# Swaps in a nanobody against UPF0235 protein DK306_000402

The target is UPF0235 protein DK306_000402, from the Terrabacteria group: MLNTDHDAAAVRIRVRLLPRARGDAIVGRDDSTGESVLRVRVAAPPLDGRANAALVKRLSKALGAARRDVVVVQGERQRDKLVEVRGLSEEELRRRLASD

The starting nanobody, numbered sequentially: EVQLAESGGGLVEPGGSLRLSCAASGRTVSDLDMGWGRQAPGKQRELVATIFSSGKLWYVDSVKGRFTISRDNAKNTVYLQMNSLKPEDTAVYYCNALTEIDGPIFRQSWGQGTQVTVSS

A model of the two together, with the target as the first chain:
Amino acid sequence: MLNTDHDAAAVRIRVRLLPRARGDAIVGRDDSTGESVLRVRVAAPPLDGRANAALVKRLSKALGAARRDVVVVQGERQRDKLVEVRGLSEEELRRRLASD
Amino acid sequence: EVQLAESGGGLVEPGGSLRLSCAASGRTVSDLDMGWGRQAPGKQRELVATIFSSGKLWYVDSVKGRFTISRDNAKNTVYLQMNSLKPEDTAVYYCNALTEIDGPIFRQSWGQGTQVTVSS
């Protein structure tokens, strides 16, 4: 019996989102505090889901993924978020986030 | 690799309570972000509660004030105390753990699930 089909190829990214920035950018990784996060800045304000939509747009561009495959699954109303990426392997996601 | 085994599901009347348990092996629960998700029939699985390795907590809005996540490090076990249960809480509840891949990138692992049914 298949009981976890929706989890196939799903990987998670811890994100710290900074809204109302000058522009949209993946700022960098922060591993130094014992909790690894990807820092992302967006110009959009944190109103009516606009910052989250900008986050999804920026990550989907960096990953080469469709926006529907990049979903905020935890912390929708908080700066610290968990983002699910569908349709990429762990190795592909790691490689694409490391390239700039 | 982490293995997760849920227990404590059952049939309960509206307003009742249940406590779910998730016994973990292969990893220490205090080193991981641990949590619970649920899946109702015909719906996508949703995250319900998380206890971060730091001890910080997160809950989805629909369960705040009713559900409490906790851990017992001596037993390597995570709990979900569910109070004031409603019919819309009916779902299979899954334990989950985030294990490290690379920096901010994590693998989410799930247990096999335990059924919770809230009905008259």
């Amino acid at each position: 019996m298949l009981n976890t089909d929706h989890d196939a190829a799903a990987v998670r990214i811890r994100v710290r989102l900074l809204p109302r920035a000058r522009g949209d950018a993946i700022v960098g990784r922060d591993d130094s505090t014992g909790e690894s996060v990807l820092r992302v800045r967006v110009a959009a304000p944190p109103l009516d889901g606009r910052a989250n939509a900008a986050l999804v747009k920026r990550l989907s561009k960096a990953l080469g993924a469709a926006r529907r495959d990049v979903v905020v699954v935890q912390g929708e109303r908080q700066r610290d978020k968990l983002v699910e990426v569908r349709g990429l392997s762990e190795e592909e996601l790691r490689r694409r986030l490391a390239s700039d | 690799e982490v293995q997760l085994a849920e227990s404590g599901g059952g049939l309960v009347e509206p307003g009742g309570s249940l406590r779910l348990s998730c016994a973990a092996s292969g990893r220490t629960v205090s080193d991981l972000d641990m949590g619970w998700g649920r899946q109702a029939p015909g719906k996508q699985r949703e995250l319900v509660a998380t206890i971060f390795s730091s001890g910080k907590l997160w809950y989805v809005d629909s369960v705040k004030g009713r559900f409490t996540i906790s851990r017992d490090n001596a037993k390597n076990t995570v709990y979900l105390q569910m109070n004031s249960l409603k019919p819309e809480d009916t779902a299979v509840y899954y334990c989950n753990a985030l294990t490290e891949i690379d920096g901010p990138i994590f693998r989410q692992s799930w247990g096999q699930g335990t059924q919770v049914t809230v009905s008259s």

All structures and binding outcomes are computed predictions, not measurements.

## D to E at 102, F to Y at 106

The first round evaluates D to E at position 102 with F to Y at position 106, and predicts a tighter binder than the starting design. Within CDR3, the longer acid trades a salt bridge with target R29 for one with R94, while tyrosine adds a hydrogen bond to the target's S36 backbone. Either could help, and both carry forward.

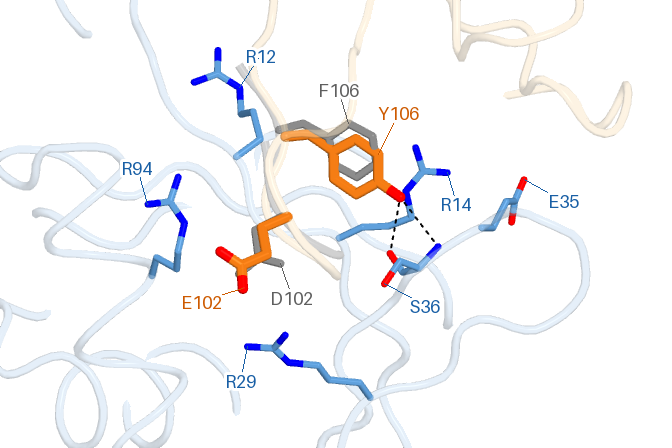
D to E at 102 and F to Y at 106 (old gray, new orange), with target R29, S36 and R94 (blue). Dashes in these pictures mark polar contacts in a single prediction; a bond that most other predictions lack is treated as absent in the text.

## L to R at 98, G to I at 103

Consider L to R at position 98 with G to I at position 103, which greatly worsens predicted binding. Previously, L98 rests against target R12 and L82, and G103's backbone hydrogen-bonds to target S36. The variant cannot be placed reliably, so repulsion from R12 is only a possibility.

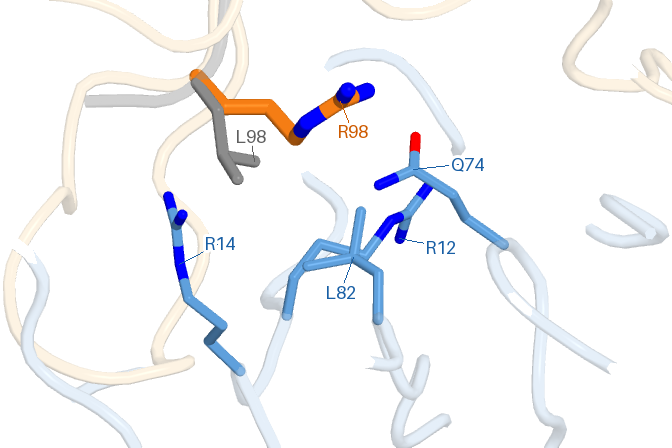
L to R at 98, overlaid on the earlier pose, with target R12 and L82.

## P to W at 104, Y to S at 106

If P to W at position 104 and Y to S at position 106 go ahead, the running best is predicted to remain far stronger. P104 and Y106 pair backbones with target R14 and R12, respectively. Their replacements may disturb that pairing, though no dependable structure emerges.

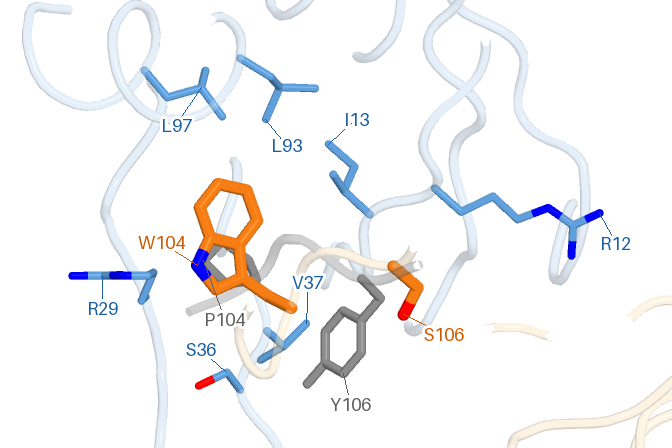
P to W at 104 and Y to S at 106, with target R12, R29 and V37.

## S to T at 54, R to E at 107

Swapping S to T at position 54 and R to E at position 107 severely compromises predicted affinity. T54 only brushes target E35, while the charge reversal at 107 removes a salt bridge to target E90, plausibly the greater cost.

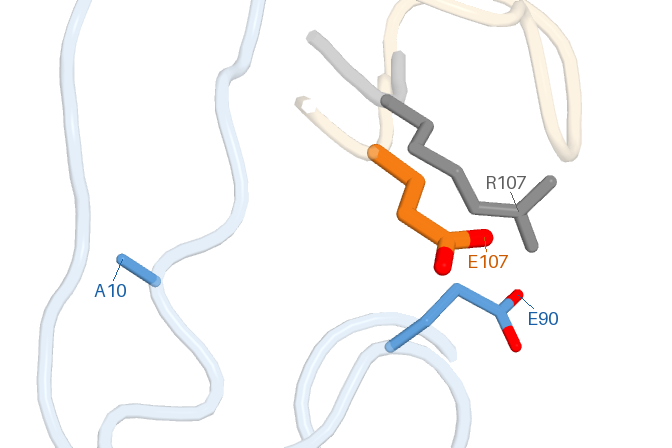
R to E at 107, with target A10 and E90.

## L to T at 57, L to D at 98

Versus the running best, L to T at position 57 with L to D at position 98 is predicted to bind far worse. Position 57 stays uninvolved. D98 gains a salt bridge to target R12 but loses L82, suggesting that charge pairing cannot replace leucine's nonpolar fit.

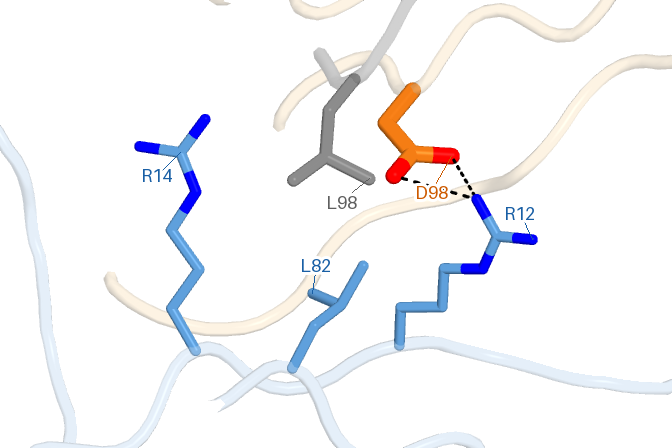
L to D at 98, with target R12 and L82.

## L to K at 98, I to F at 101

Here L to K at position 98 and I to F at position 101 are evaluated, giving a much looser predicted binder. No trustworthy pose results. Lysine may be repelled by target R12, and phenylalanine may crowd the spot where I101 meets target E90.

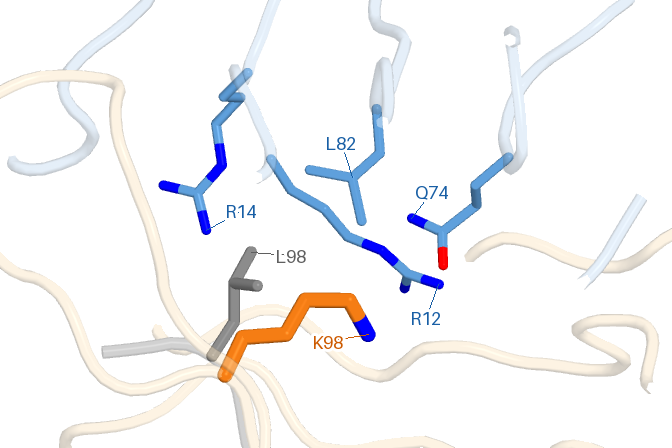
L to K at 98, with target R12 and L82.

## K to R at 56, G to R at 103

Consider K to R at position 56 with G to R at position 103, which worsens modelled binding. R56 gains a salt bridge to target E35, while R103 leans on target S36 without glycine's backbone hydrogen bond. The loop may need glycine's flexibility.

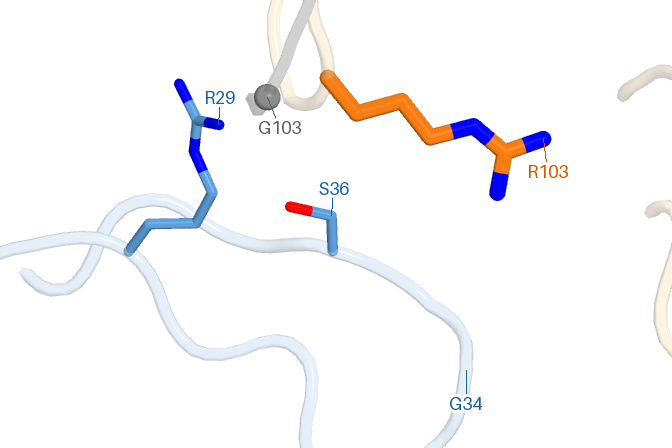
G to R at 103, with target R29 and S36.

## K to F at 56, W to R at 58

If K to F at position 56 and W to R at position 58 go ahead, the running best is expected to remain the better binder. F56 makes no lasting contact. R58 abandons tryptophan's packing against target Q74 and G75 for salt bridges to E35 and D80, near the target's like-charged R16. The binder shifts, separating its L47 and T50 from target V73 and Q74, which may outweigh those gains.

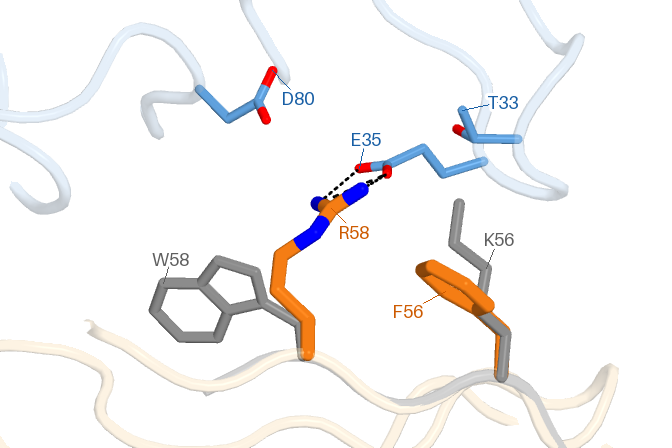
K to F at 56 and W to R at 58, with the old binder overlaid on the new pose, near target E35 and D80.

## E to T at 102, Y to K at 106

Swapping E to T at position 102 and Y to K at position 106 compromises predicted affinity. T102 reduces the salt bridge with target R94 to a hydrogen bond. K106 keeps the backbone pairing but loses target S36 and brings positive charge beside R14. Either could contribute.

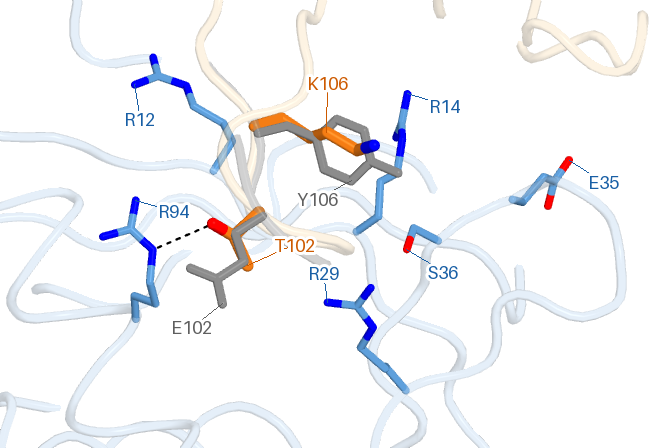
E to T at 102 and Y to K at 106, with target R14, S36 and R94.

## P to T at 104, I to T at 105

Versus the running best, P to T at position 104 with I to T at position 105 is modelled as binding much worse. P104 nestles against target R29, V37 and L38, and I105 against the target's helical L93, R94 and L97. Threonines probably suit these largely nonpolar contacts poorly, but the variant's placement is uncertain.

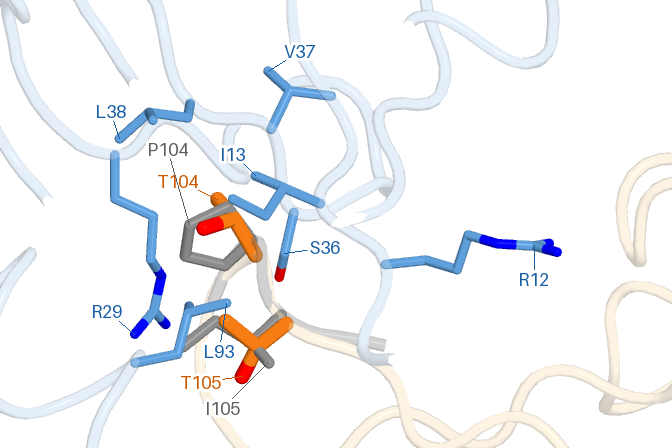
P to T at 104 and I to T at 105, with target V37, L38 and L93.

## D to Y at 33, R to Q at 107

This round evaluates D to Y at position 33 with R to Q at position 107, and predicts a far looser binder. In CDR1, Y33 touches and hydrogen-bonds to target R14 where aspartate forms a salt bridge, and Q107 releases target E90. Losing these charge pairs is the likely cost.

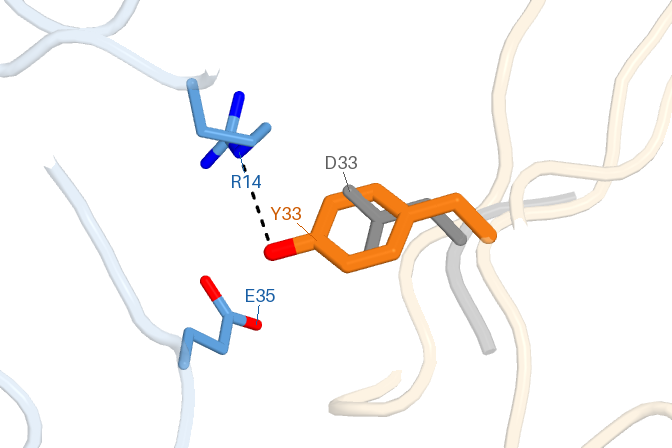
D to Y at 33, with target R14 and E35.

## D to W at 33, E to Y at 102

Consider D to W at position 33 with E to Y at position 102, which sharply worsens predicted binding. W33 lies against target R14 and E35, and Y102 against target R94. Aromatic packing apparently cannot replace the acids' salt bridges to those arginines.

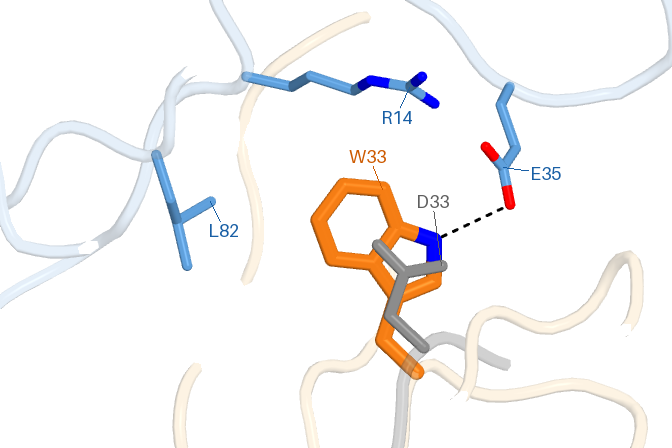
D to W at 33, with target R14 and E35.

## K to Q at 56, L to M at 57

If K to Q at position 56 and L to M at position 57 go ahead, the running best is roughly matched in predicted binding. Q56 loses faint contact with target Q78 and D80, and M57 merely grazes Q78, suggesting that both are peripheral here. Neither swap is kept.

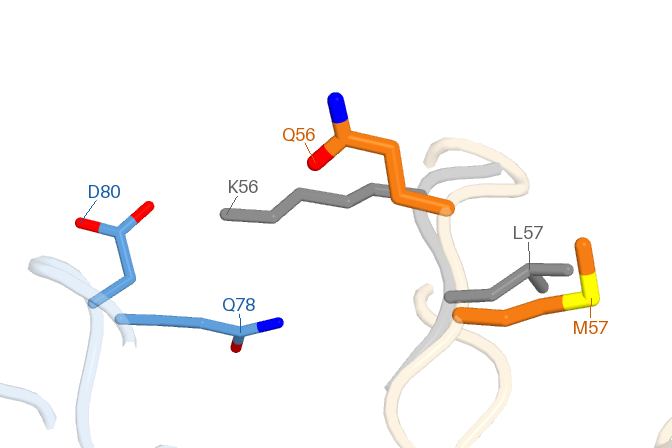
K to Q at 56 and L to M at 57, with target Q78 and D80.

## F to M at 52, Q to P at 108

Swapping F to M at position 52 and Q to P at position 108 boosts predicted affinity. M52, like phenylalanine, only skims target R14 and Q74. P108 gives up a hydrogen bond to target R12 but packs against both R12 and A10, perhaps also stiffening CDR3. Elsewhere, binder N96 gains a hydrogen bond to target R12, and binder E102 a salt bridge to target R29. Both swaps carry forward.

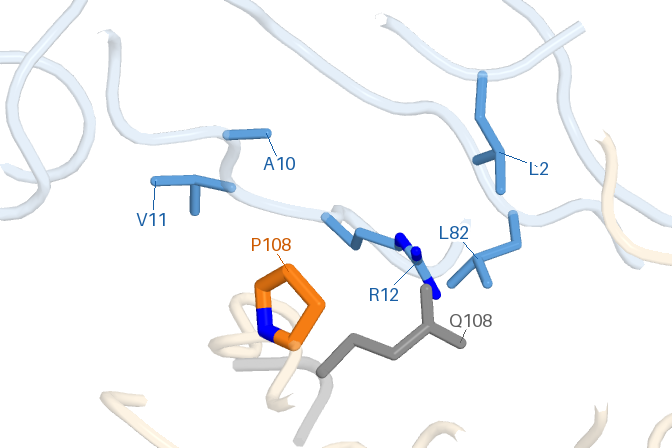
Q to P at 108, with target A10 and R12.

## S to N at 54, Y to F at 106

Versus the running best, S to N at position 54 with Y to F at position 106 is predicted to bind better. N54 reaches further than serine and hydrogen-bonds to target E35, which binder M52 and K56 now also engage. Y106 has already lost its bond to target S36, and phenylalanine preserves the R12 and R14 contacts, so the hydroxyl appears dispensable. Both swaps are kept.

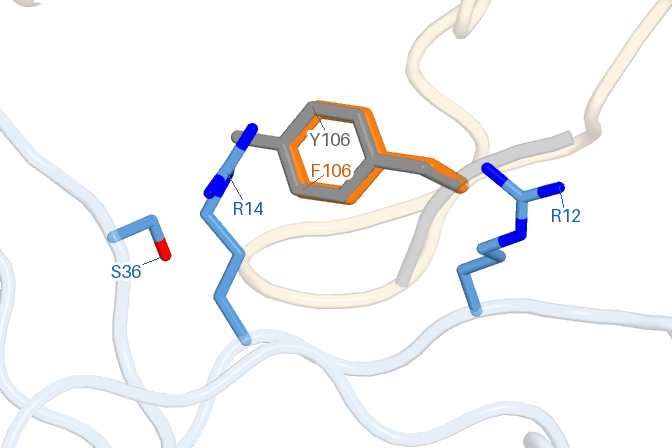
Y to F at 106, with target R12, R14 and S36.

## T to S at 50, G to D at 103

Here T to S at position 50 and G to D at position 103 are evaluated, giving a much looser predicted binder. S50 keeps the hydrogen bond to target Q74 but loses threonine's packing. D103 engages target R29 and S36 more closely than glycine, yet binder M52 and N54 lose target E35, suggesting that the added side chain disturbs the neighboring fit.

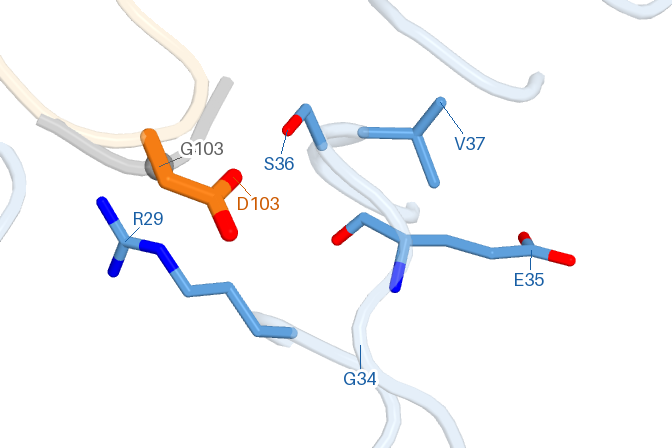
G to D at 103, with target R29, E35 and S36.

## N to I at 54, I to V at 101

Consider N to I at position 54 with I to V at position 101, which leaves predicted binding about the same. I54 forfeits the hydrogen bond to target E35, and the shorter V101 retains target E90 but not R94. Neither lost contact seems essential, and the running best stands.

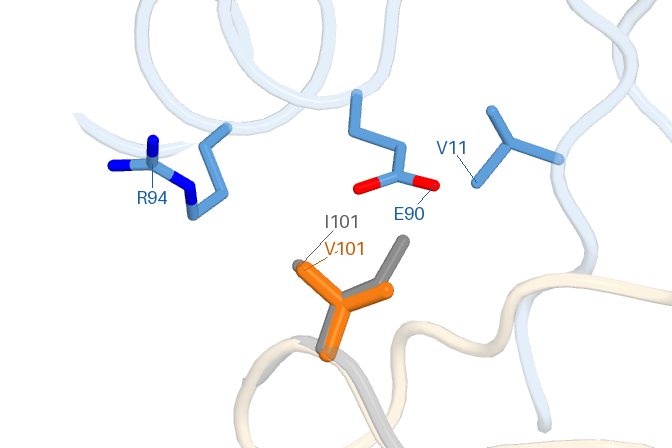
I to V at 101, with target E90 and R94.

## M to V at 34, W to Y at 58

If M to V at position 34 and W to Y at position 58 go ahead, the running best is expected to be roughly matched. Position 34 stays off the interface, and Y58 covers target Q74 as tryptophan does, so either ring seems adequate. Neither swap is kept.

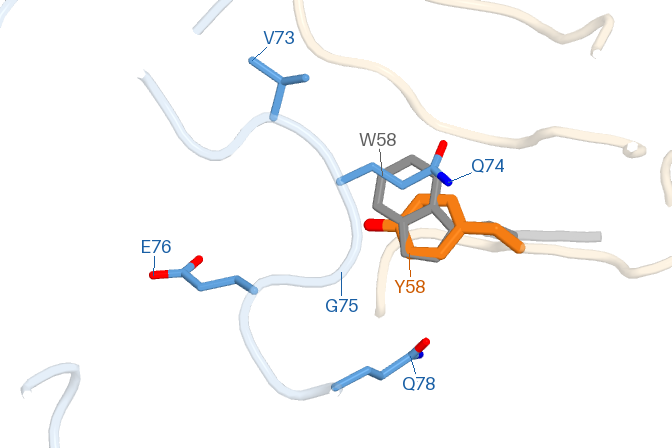
W to Y at 58, with target Q74 and G75.

## What the predictions favor

The overall best comes from round 15 and is predicted to bind far better than the start. It carries F to M at position 52, S to N at position 54, D to E at position 102 and Q to P at position 108.

Its sequence is: EVQLAESGGGLVEPGGSLRLSCAASGRTVSDLDMGWGRQAPGKQRELVATIMSNGKLWYVDSVKGRFTISRDNAKNTVYLQMNSLKPEDTAVYYCNALTEIEGPIFRPSWGQGTQVTVSS

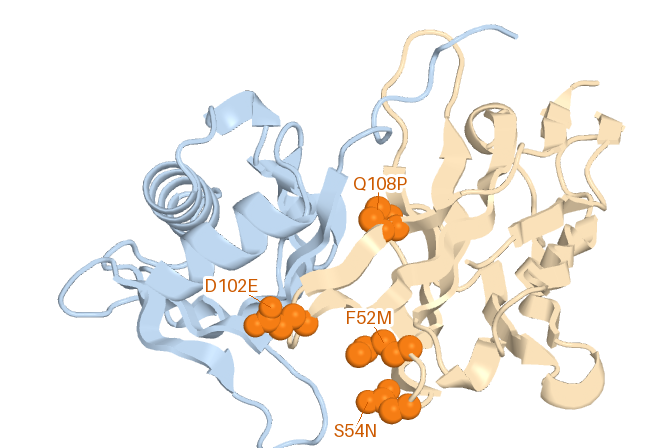
The final complex, with the target pale blue, the binder pale orange and changed side chains as orange spheres.

The predictions favor a binder whose CDR3 pairs backbones with the target's R12 to R14 strand through P104 and an aromatic residue at 106, supported by nonpolar L98, I105 and P108. Complementary charges surround this core: D33 meets target R14, E102 meets target R29 and R94, and R107 meets target E90. In CDR2, T50 and an aromatic residue at 58 cover target Q74, while M52, N54 and K56 gather around target E35. Binder positions 34, 54, 56, 57 and 101 tolerate some variation.

Because the swaps come in pairs, each position's preference is an inference. Still, the predictions argue against charge at 98, replacing G103 or P104, a polar residue at 105, and surrendering the salt bridges at 33, 102 and 107.